# Designing a minibinder against ribosomal protein uL11

The target is large ribosomal subunit protein uL11 from Actinomycetes.

Target sequence: MAPAPKKKSRELTLELEAGNAAMVDIGKMLGPTGVNTRQLKLDYDAATAAQRGEIVPVVVTVFEDRSFALRYKTPPTAYLIRKVLGLASGSPRPGSQVVAKMSRAQLREVAERKLPDLNTDDVDAAMRQIAGTARSMGVLIEDE

Starting binder sequence: SREEALRRVRDIERQLLSLERRFYPLYRGGEYAKIGEAFHREIDEGAEEIYDLAGNPDPEIQRRLNYYRRRFEATFETYREVQRQ

The structures and binding effects described here, however plausible, are predictions rather than measurements.

## E to L at position 48

Leucine replaces E48 in the binder's second helix, and predicted affinity is about unchanged. Both side chains rest against target M23 and R38, but only glutamate forms a salt bridge with R38. That bridge seems to offer little net benefit. The starting design remains the running best.

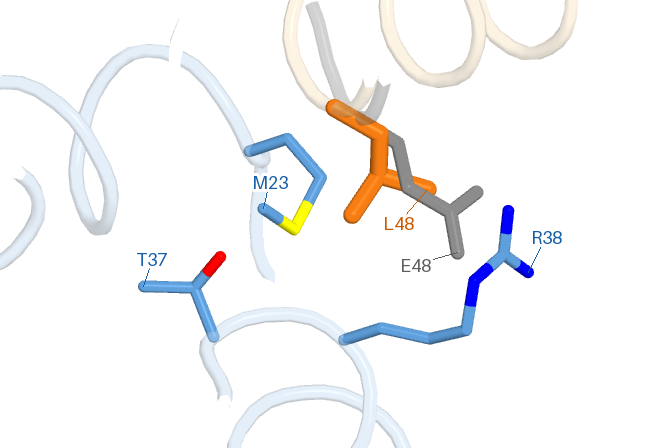
E to L at position 48, with the old side chain in gray, the new one in orange, and target M23, T37 and R38 in blue. Throughout, dashed lines are the polar contacts of just the one model drawn; the text follows the consensus of the predictions, so the two can differ.

## E to A at position 48

With alanine at the same position, predicted affinity rises sharply. A48 still touches target M23 and R38, while binder E49 and D52 gain salt bridges to R38. A small side chain probably gives the arginine room to reach these acids, outweighing a new approach between the like charges of binder E77 and target D25. This variant becomes the running best.

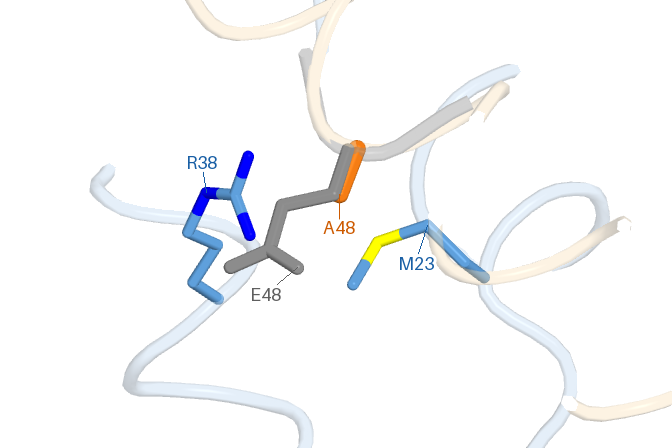
E to A at position 48, beside target M23 and R38.

## E to M at position 37

Methionine in place of E37, in helix 2, lowers predicted affinity. A glancing contact with target R52 gives way to one with N20, and binder A47 loses its packing against target M23. These polar neighbors may offer little to a hydrophobic side chain, and E37 stays.

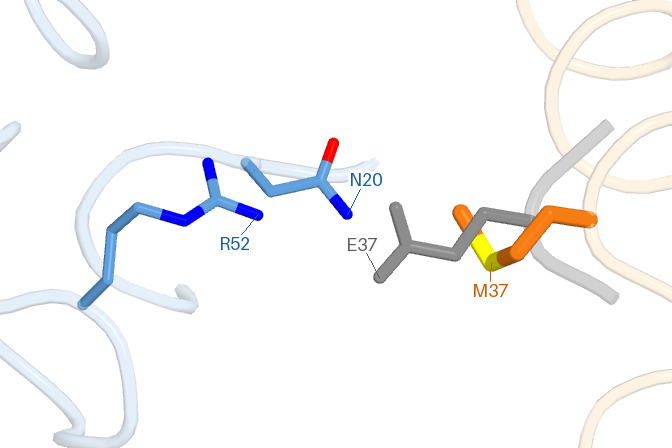
E to M at position 37, near target N20 and R52.

## E to D at position 49

Shortening E49 to aspartate leaves predicted affinity essentially level. The salt bridge from this helix 2 position to target R38 survives, and binder E45 gains one too. Either acid appears to serve, and the running best keeps E49.

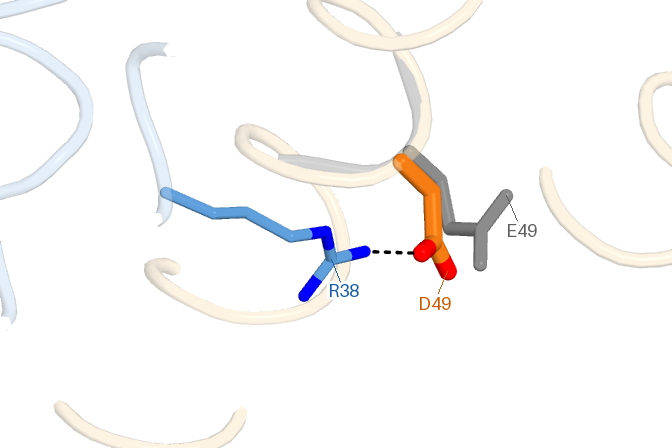
E to D at position 49, with target R38.

## A to V at position 48

When valine replaces A48, predicted affinity falls steeply. Valine touches target M23 but not R38, and binder E49 and D52 lose their bridges to that arginine. Binder Y51 trades target M23 for K28, and binder A47 gains contact with target V24. Valine's branch near the backbone plausibly crowds R38 away from its acidic partners. A48 is retained.

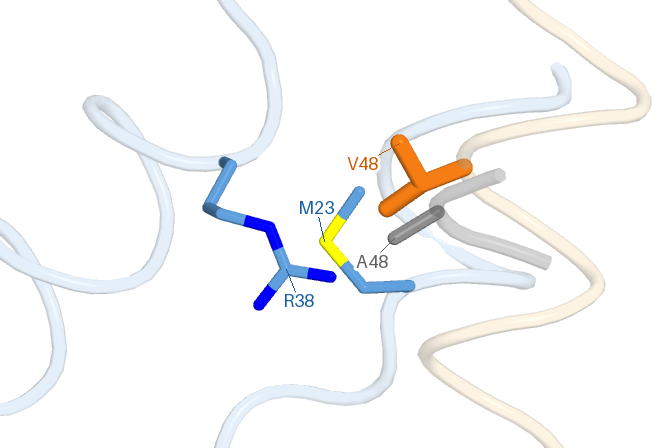
A to V at position 48, beside target M23 and R38.

## E to Y at position 37, H to N at 40, A to D at 48 and R to N at 80

Together, these replacements in helices 2 and 3 greatly decrease predicted affinity, and the variant cannot be placed reliably on the target. In the running best, H40 hydrogen-bonds to target N20, A48 fits against M23 and R38, and binder R80 pairs with target D25. Disturbing any of these could contribute, so no single replacement takes the blame. None is kept.

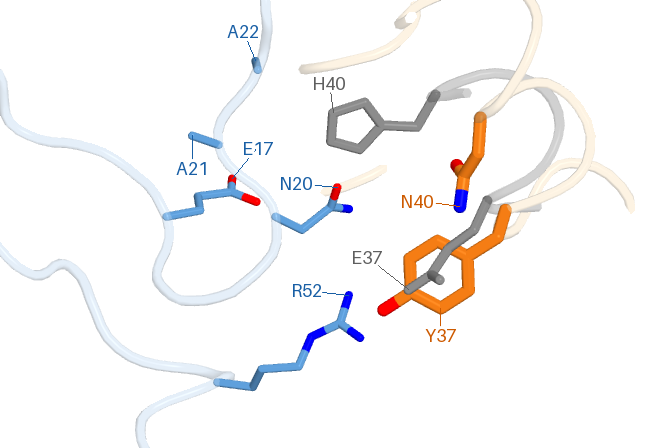
H to N at position 40 and E to Y at 37, laid onto the earlier design's pose near target E17, N20, A21, A22 and R52.

## E to R at position 73

Arginine at position 73, in helix 3, brings a large fall in predicted affinity. The original glutamate lies against target V24 and K28, whereas the variant has no dependable bound model. A positive charge beside K28 may be repelled. E73 stays.

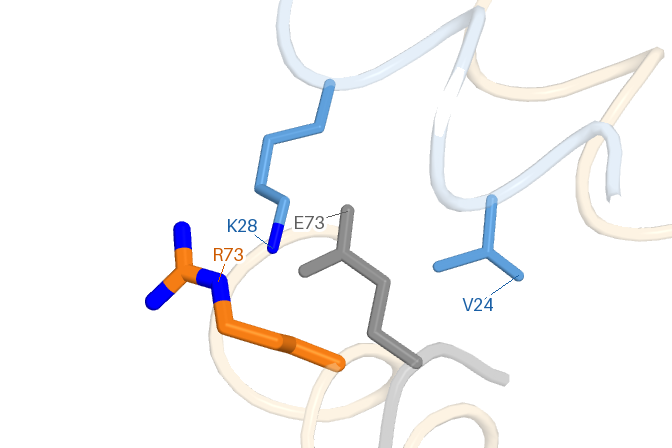
E to R at position 73, with target V24 and K28.

## A to Q at position 48, E to D at 49, Y to D at 51 and F to I at 76

Predicted affinity decreases sharply with this combination, and the binding arrangement becomes uncertain. Binder Y51 had covered target M23 and G27, and binder F76 had covered A22 and V24. Removing these rings or enlarging position 48 seems a likelier cause than D49, which is tolerated alone. The running best stands.

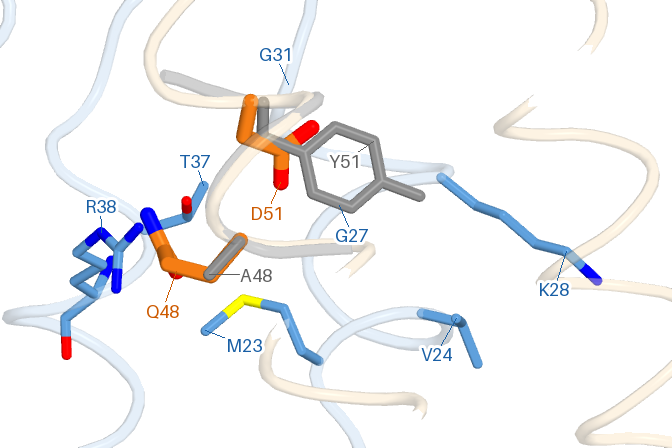
Y to D at position 51 and A to Q at 48, overlaid on the earlier design's pose with target residues including M23, G27 and R38.

## D to L at position 44, A to V at 47, D to E at 52 and R to Y at 80

This set sends predicted affinity far below the running best, with no trustworthy placement on the target. Leucine cannot reproduce binder D44's hydrogen bond to the target M23 backbone or its salt bridge to K41. Tyrosine likewise lacks the charge that pairs binder R80 with target D25. These are plausible costs, but the effects cannot be separated, and the set is dropped.

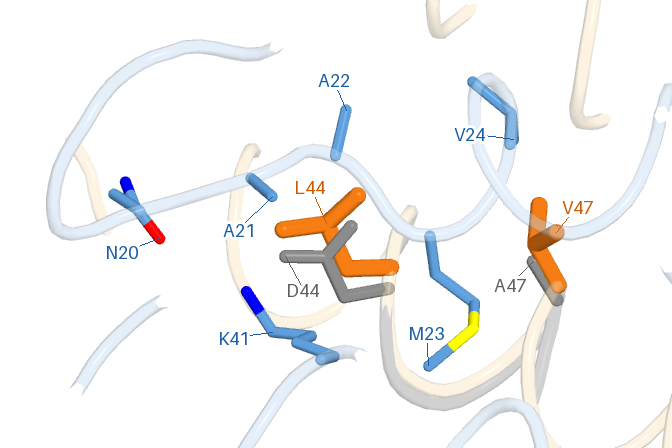
D to L at position 44 and A to V at 47, laid onto the earlier design's pose beside target N20 through V24 and K41.

## A to R at position 47, A to M at 54, F to L at 76 and E to P at 77

With these replacements, predicted affinity falls heavily, and the new contacts are uncertain. Arginine brings charge to where binder A47 met hydrophobic target M23, leucine removes the ring against target A22 and V24, and proline may distort helix 3. Binder A54 had only grazed target G31. The cause is unresolved, and nothing carries forward.

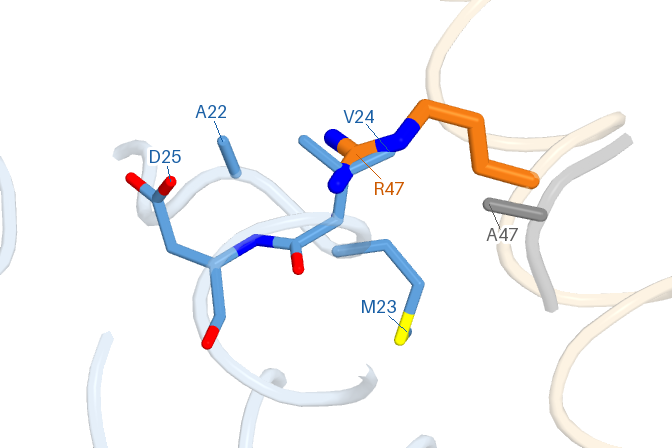
A to R at position 47, overlaid on the earlier design's pose near target A22 through D25.

## E to W at position 77

Replacing E77 with tryptophan in helix 3 decreases predicted affinity. The replacement removes a negative charge near target D25, which might be expected to help, but the large ring only brushes target K28. The contacts do not clearly explain the decline. E77 remains.

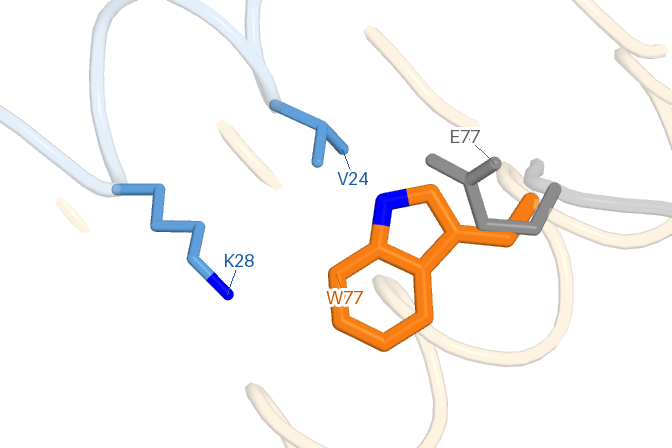
E to W at position 77, with target V24 and K28.

## I to V at position 43, A to R at 54, E to L at 73 and R to W at 80

A large decrease in predicted affinity follows these replacements, and no reliable complex emerges. Binder I43 and A54 had only light contact with target V24 and G31, respectively. Losing binder R80's bridge to target D25, or altering binder E73's packing against V24 and K28, could matter more, though neither is isolated here. The running best is unchanged.

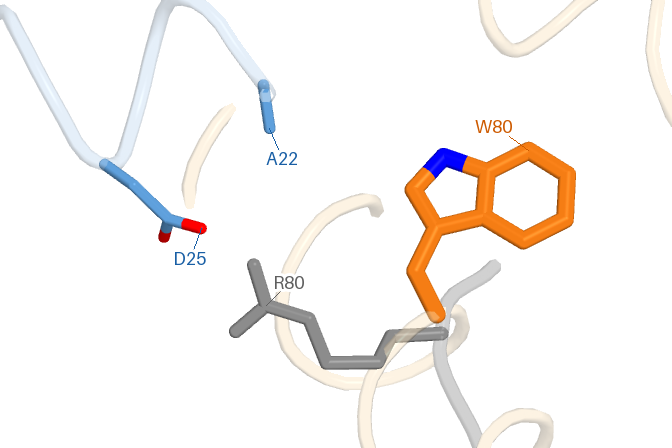
R to W at position 80, laid onto the earlier design's pose beside target A22 and D25.

## I to T at position 43

Threonine takes the place of I43 in helix 2, and predicted affinity falls. Both residues just skim target V24, but binder Y51 loses contact with target M23. The larger, more hydrophobic isoleucine may support the interface indirectly, and it stays.

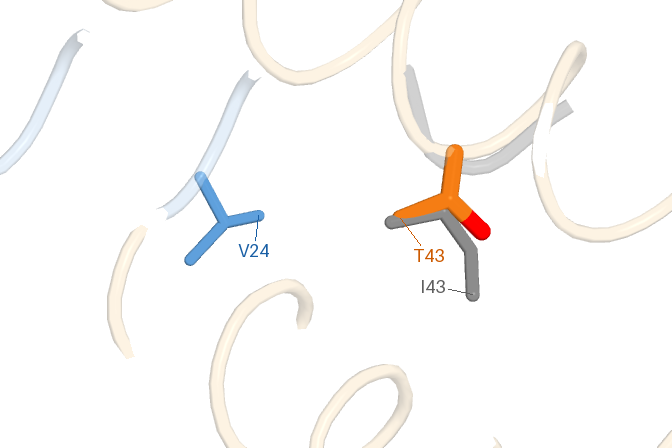
I to T at position 43, near target V24.

## D to Y at position 44

Tyrosine at position 44 causes a steep decrease in predicted affinity, leaving the binding geometry unresolved. From helix 2, aspartate had nestled against target M23, hydrogen-bonded to its backbone and paired with K41. A bulky, neutral ring probably cannot fill this compact polar role. D44 is kept.

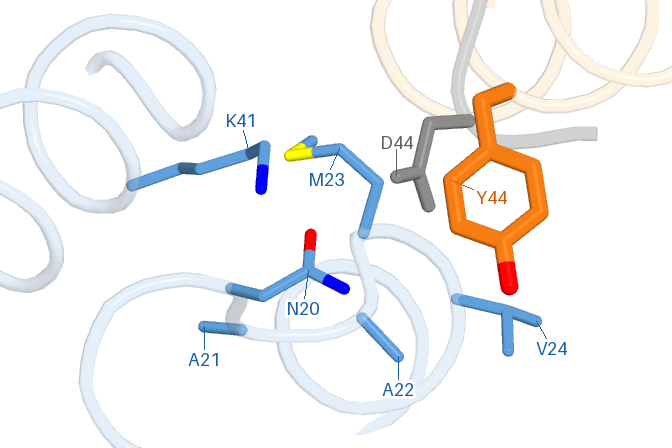
D to Y at position 44, with target N20 through V24 and K41.

## F to Y at position 76

Changing F76 to tyrosine in helix 3 makes predicted affinity fall. The ring still meets target A22 and V24 and adds a hydrogen bond to D25, but binder A47 loses contact with target M23. Accommodating the hydroxyl may cost more in packing than the bond returns. F76 stays.

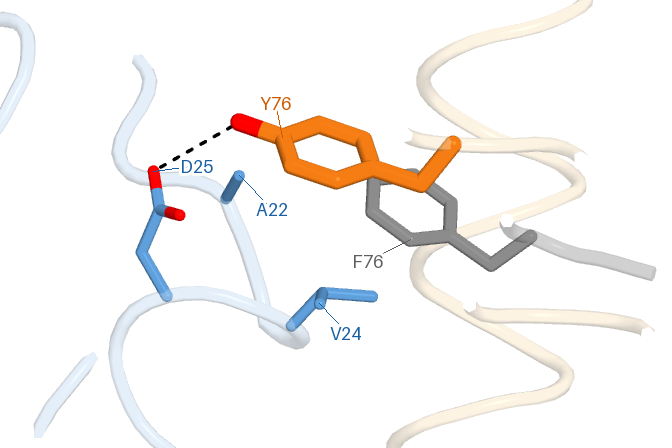
F to Y at position 76, beside target A22, V24 and D25.

## Y to M at position 51

Predicted affinity holds roughly steady when methionine replaces Y51 in helix 2. It keeps contact with target G27 but not M23. Meanwhile, binder A47 reaches target V24, and binder E77 no longer sits close to target D25. These shifts may cancel, suggesting that the ring is not essential. The running best retains Y51.

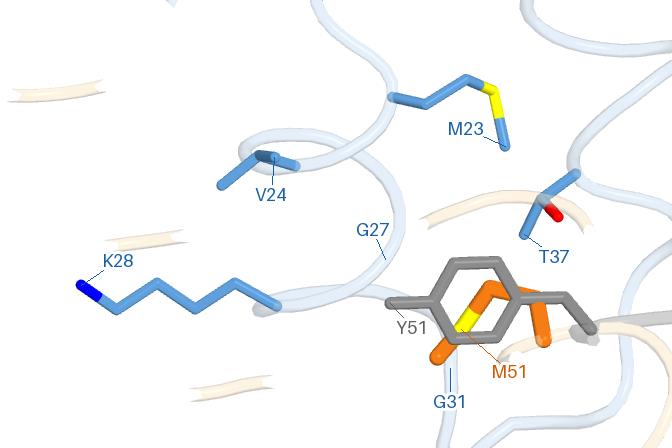
Y to M at position 51, among target M23, V24, G27, K28, G31 and T37.

## A to M at position 47

With methionine replacing A47 in helix 2, predicted affinity increases. Alanine reached only target M23, while the longer, flexible side chain spans M23 and V24, probably filling this hydrophobic patch better.

Elsewhere, binder D44 gains packing against target K41, binder E45 bridges to target R38, and binder Y51 hydrogen-bonds to the target G27 backbone. Binder A48 and Y51 lose contact with target M23, and binder E77 is no longer near target D25. This variant becomes the running best, carrying M47 and A48.

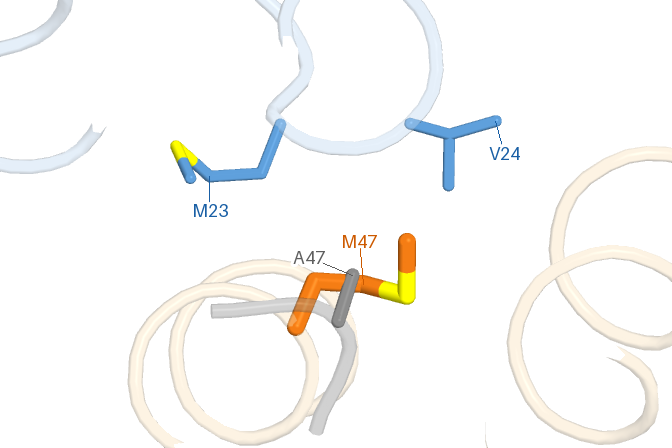
A to M at position 47, with target M23 and V24.

## E to Q at position 37, H to K at 40, R to D at 41 and E to D at 49

Predicted affinity rises with these helix 2 replacements. Q37 hydrogen-bonds to target N20, which E37 only grazed. K40 preserves histidine's hydrogen bond to N20, adds bonds to the target backbone at N20 and A21, and lies against N20 and A22, although it approaches the like charge of target K41.

Binder D41, like the arginine before it, has no consistent target contact, and D49 keeps the bridge to target R38. Binder A48 regains target M23, and binder E77 pairs with target K28. Richer hydrogen bonding to the N20 loop is a plausible explanation, but no replacement can be credited alone. All enter the running best.

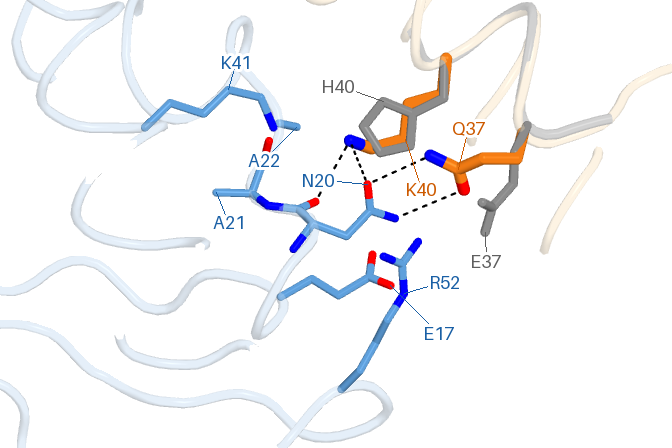
H to K at position 40 and E to Q at 37, near target E17, N20, A21, A22, K41 and R52.

## D to E at position 44

When D44 is lengthened to glutamate, predicted affinity falls sharply, and the variant has no convincing bound arrangement. The charge is the same, so the extra methylene probably misplaces the carboxylate relative to target K41 and the M23 backbone. Together with the tyrosine result, this suggests that exact fit matters here. D44 remains.

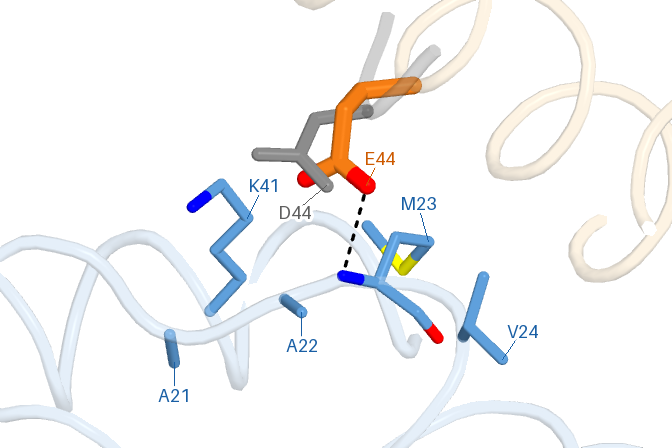
D to E at position 44, beside target A21 through V24 and K41.

## The final design and what the target favors

The best design overall carries Q37, K40, D41, M47, A48 and D49, and its predicted affinity is far above that of the start.

Final binder sequence: SREEALRRVRDIERQLLSLERRFYPLYRGGEYAKIGQAFKDEIDEGMADIYDLAGNPDPEIQRRLNYYRRRFEATFETYREVQRQ

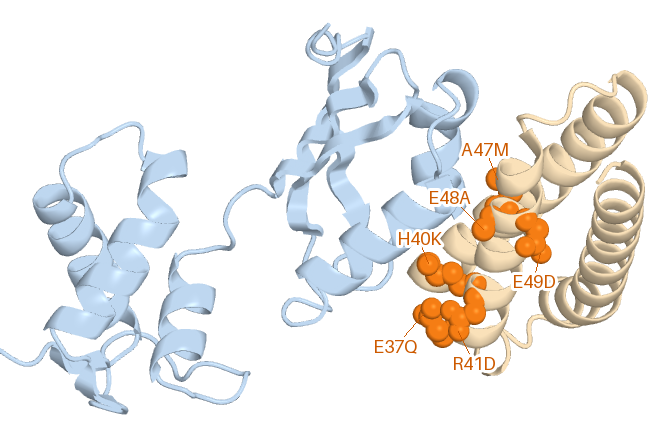
The whole final complex, with the target in pale blue, the binder in pale orange and side chains that differ from the start as orange spheres.

The predictions favor a hydrophobic center, with binder M47 and F76 covering target A22, M23 and V24, and isoleucine at nearby position 43. Position 51, against target G27, accepts tyrosine or methionine. Position 44 calls for aspartate, linking the target M23 backbone and K41. Position 48 does best as a small alanine, apparently letting target R38 reach binder acids at 45, 49 and 52.

Around this center, the models favor complementary polar groups. Binder Q37 and K40 hydrogen-bond to the target's N20 loop, binder E77 pairs with target K28, and binder R80 pairs with target D25. Binder E73 rests against target V24.

The predictions argue most strongly against enlarging position 44 or 48, or placing arginine at 73. They also disfavor M37, T43, Y76 and W77 in the binder. Even a replacement that keeps a charge or adds a hydrogen bond can lower predicted affinity, so each side chain has to be judged together with the contacts around it.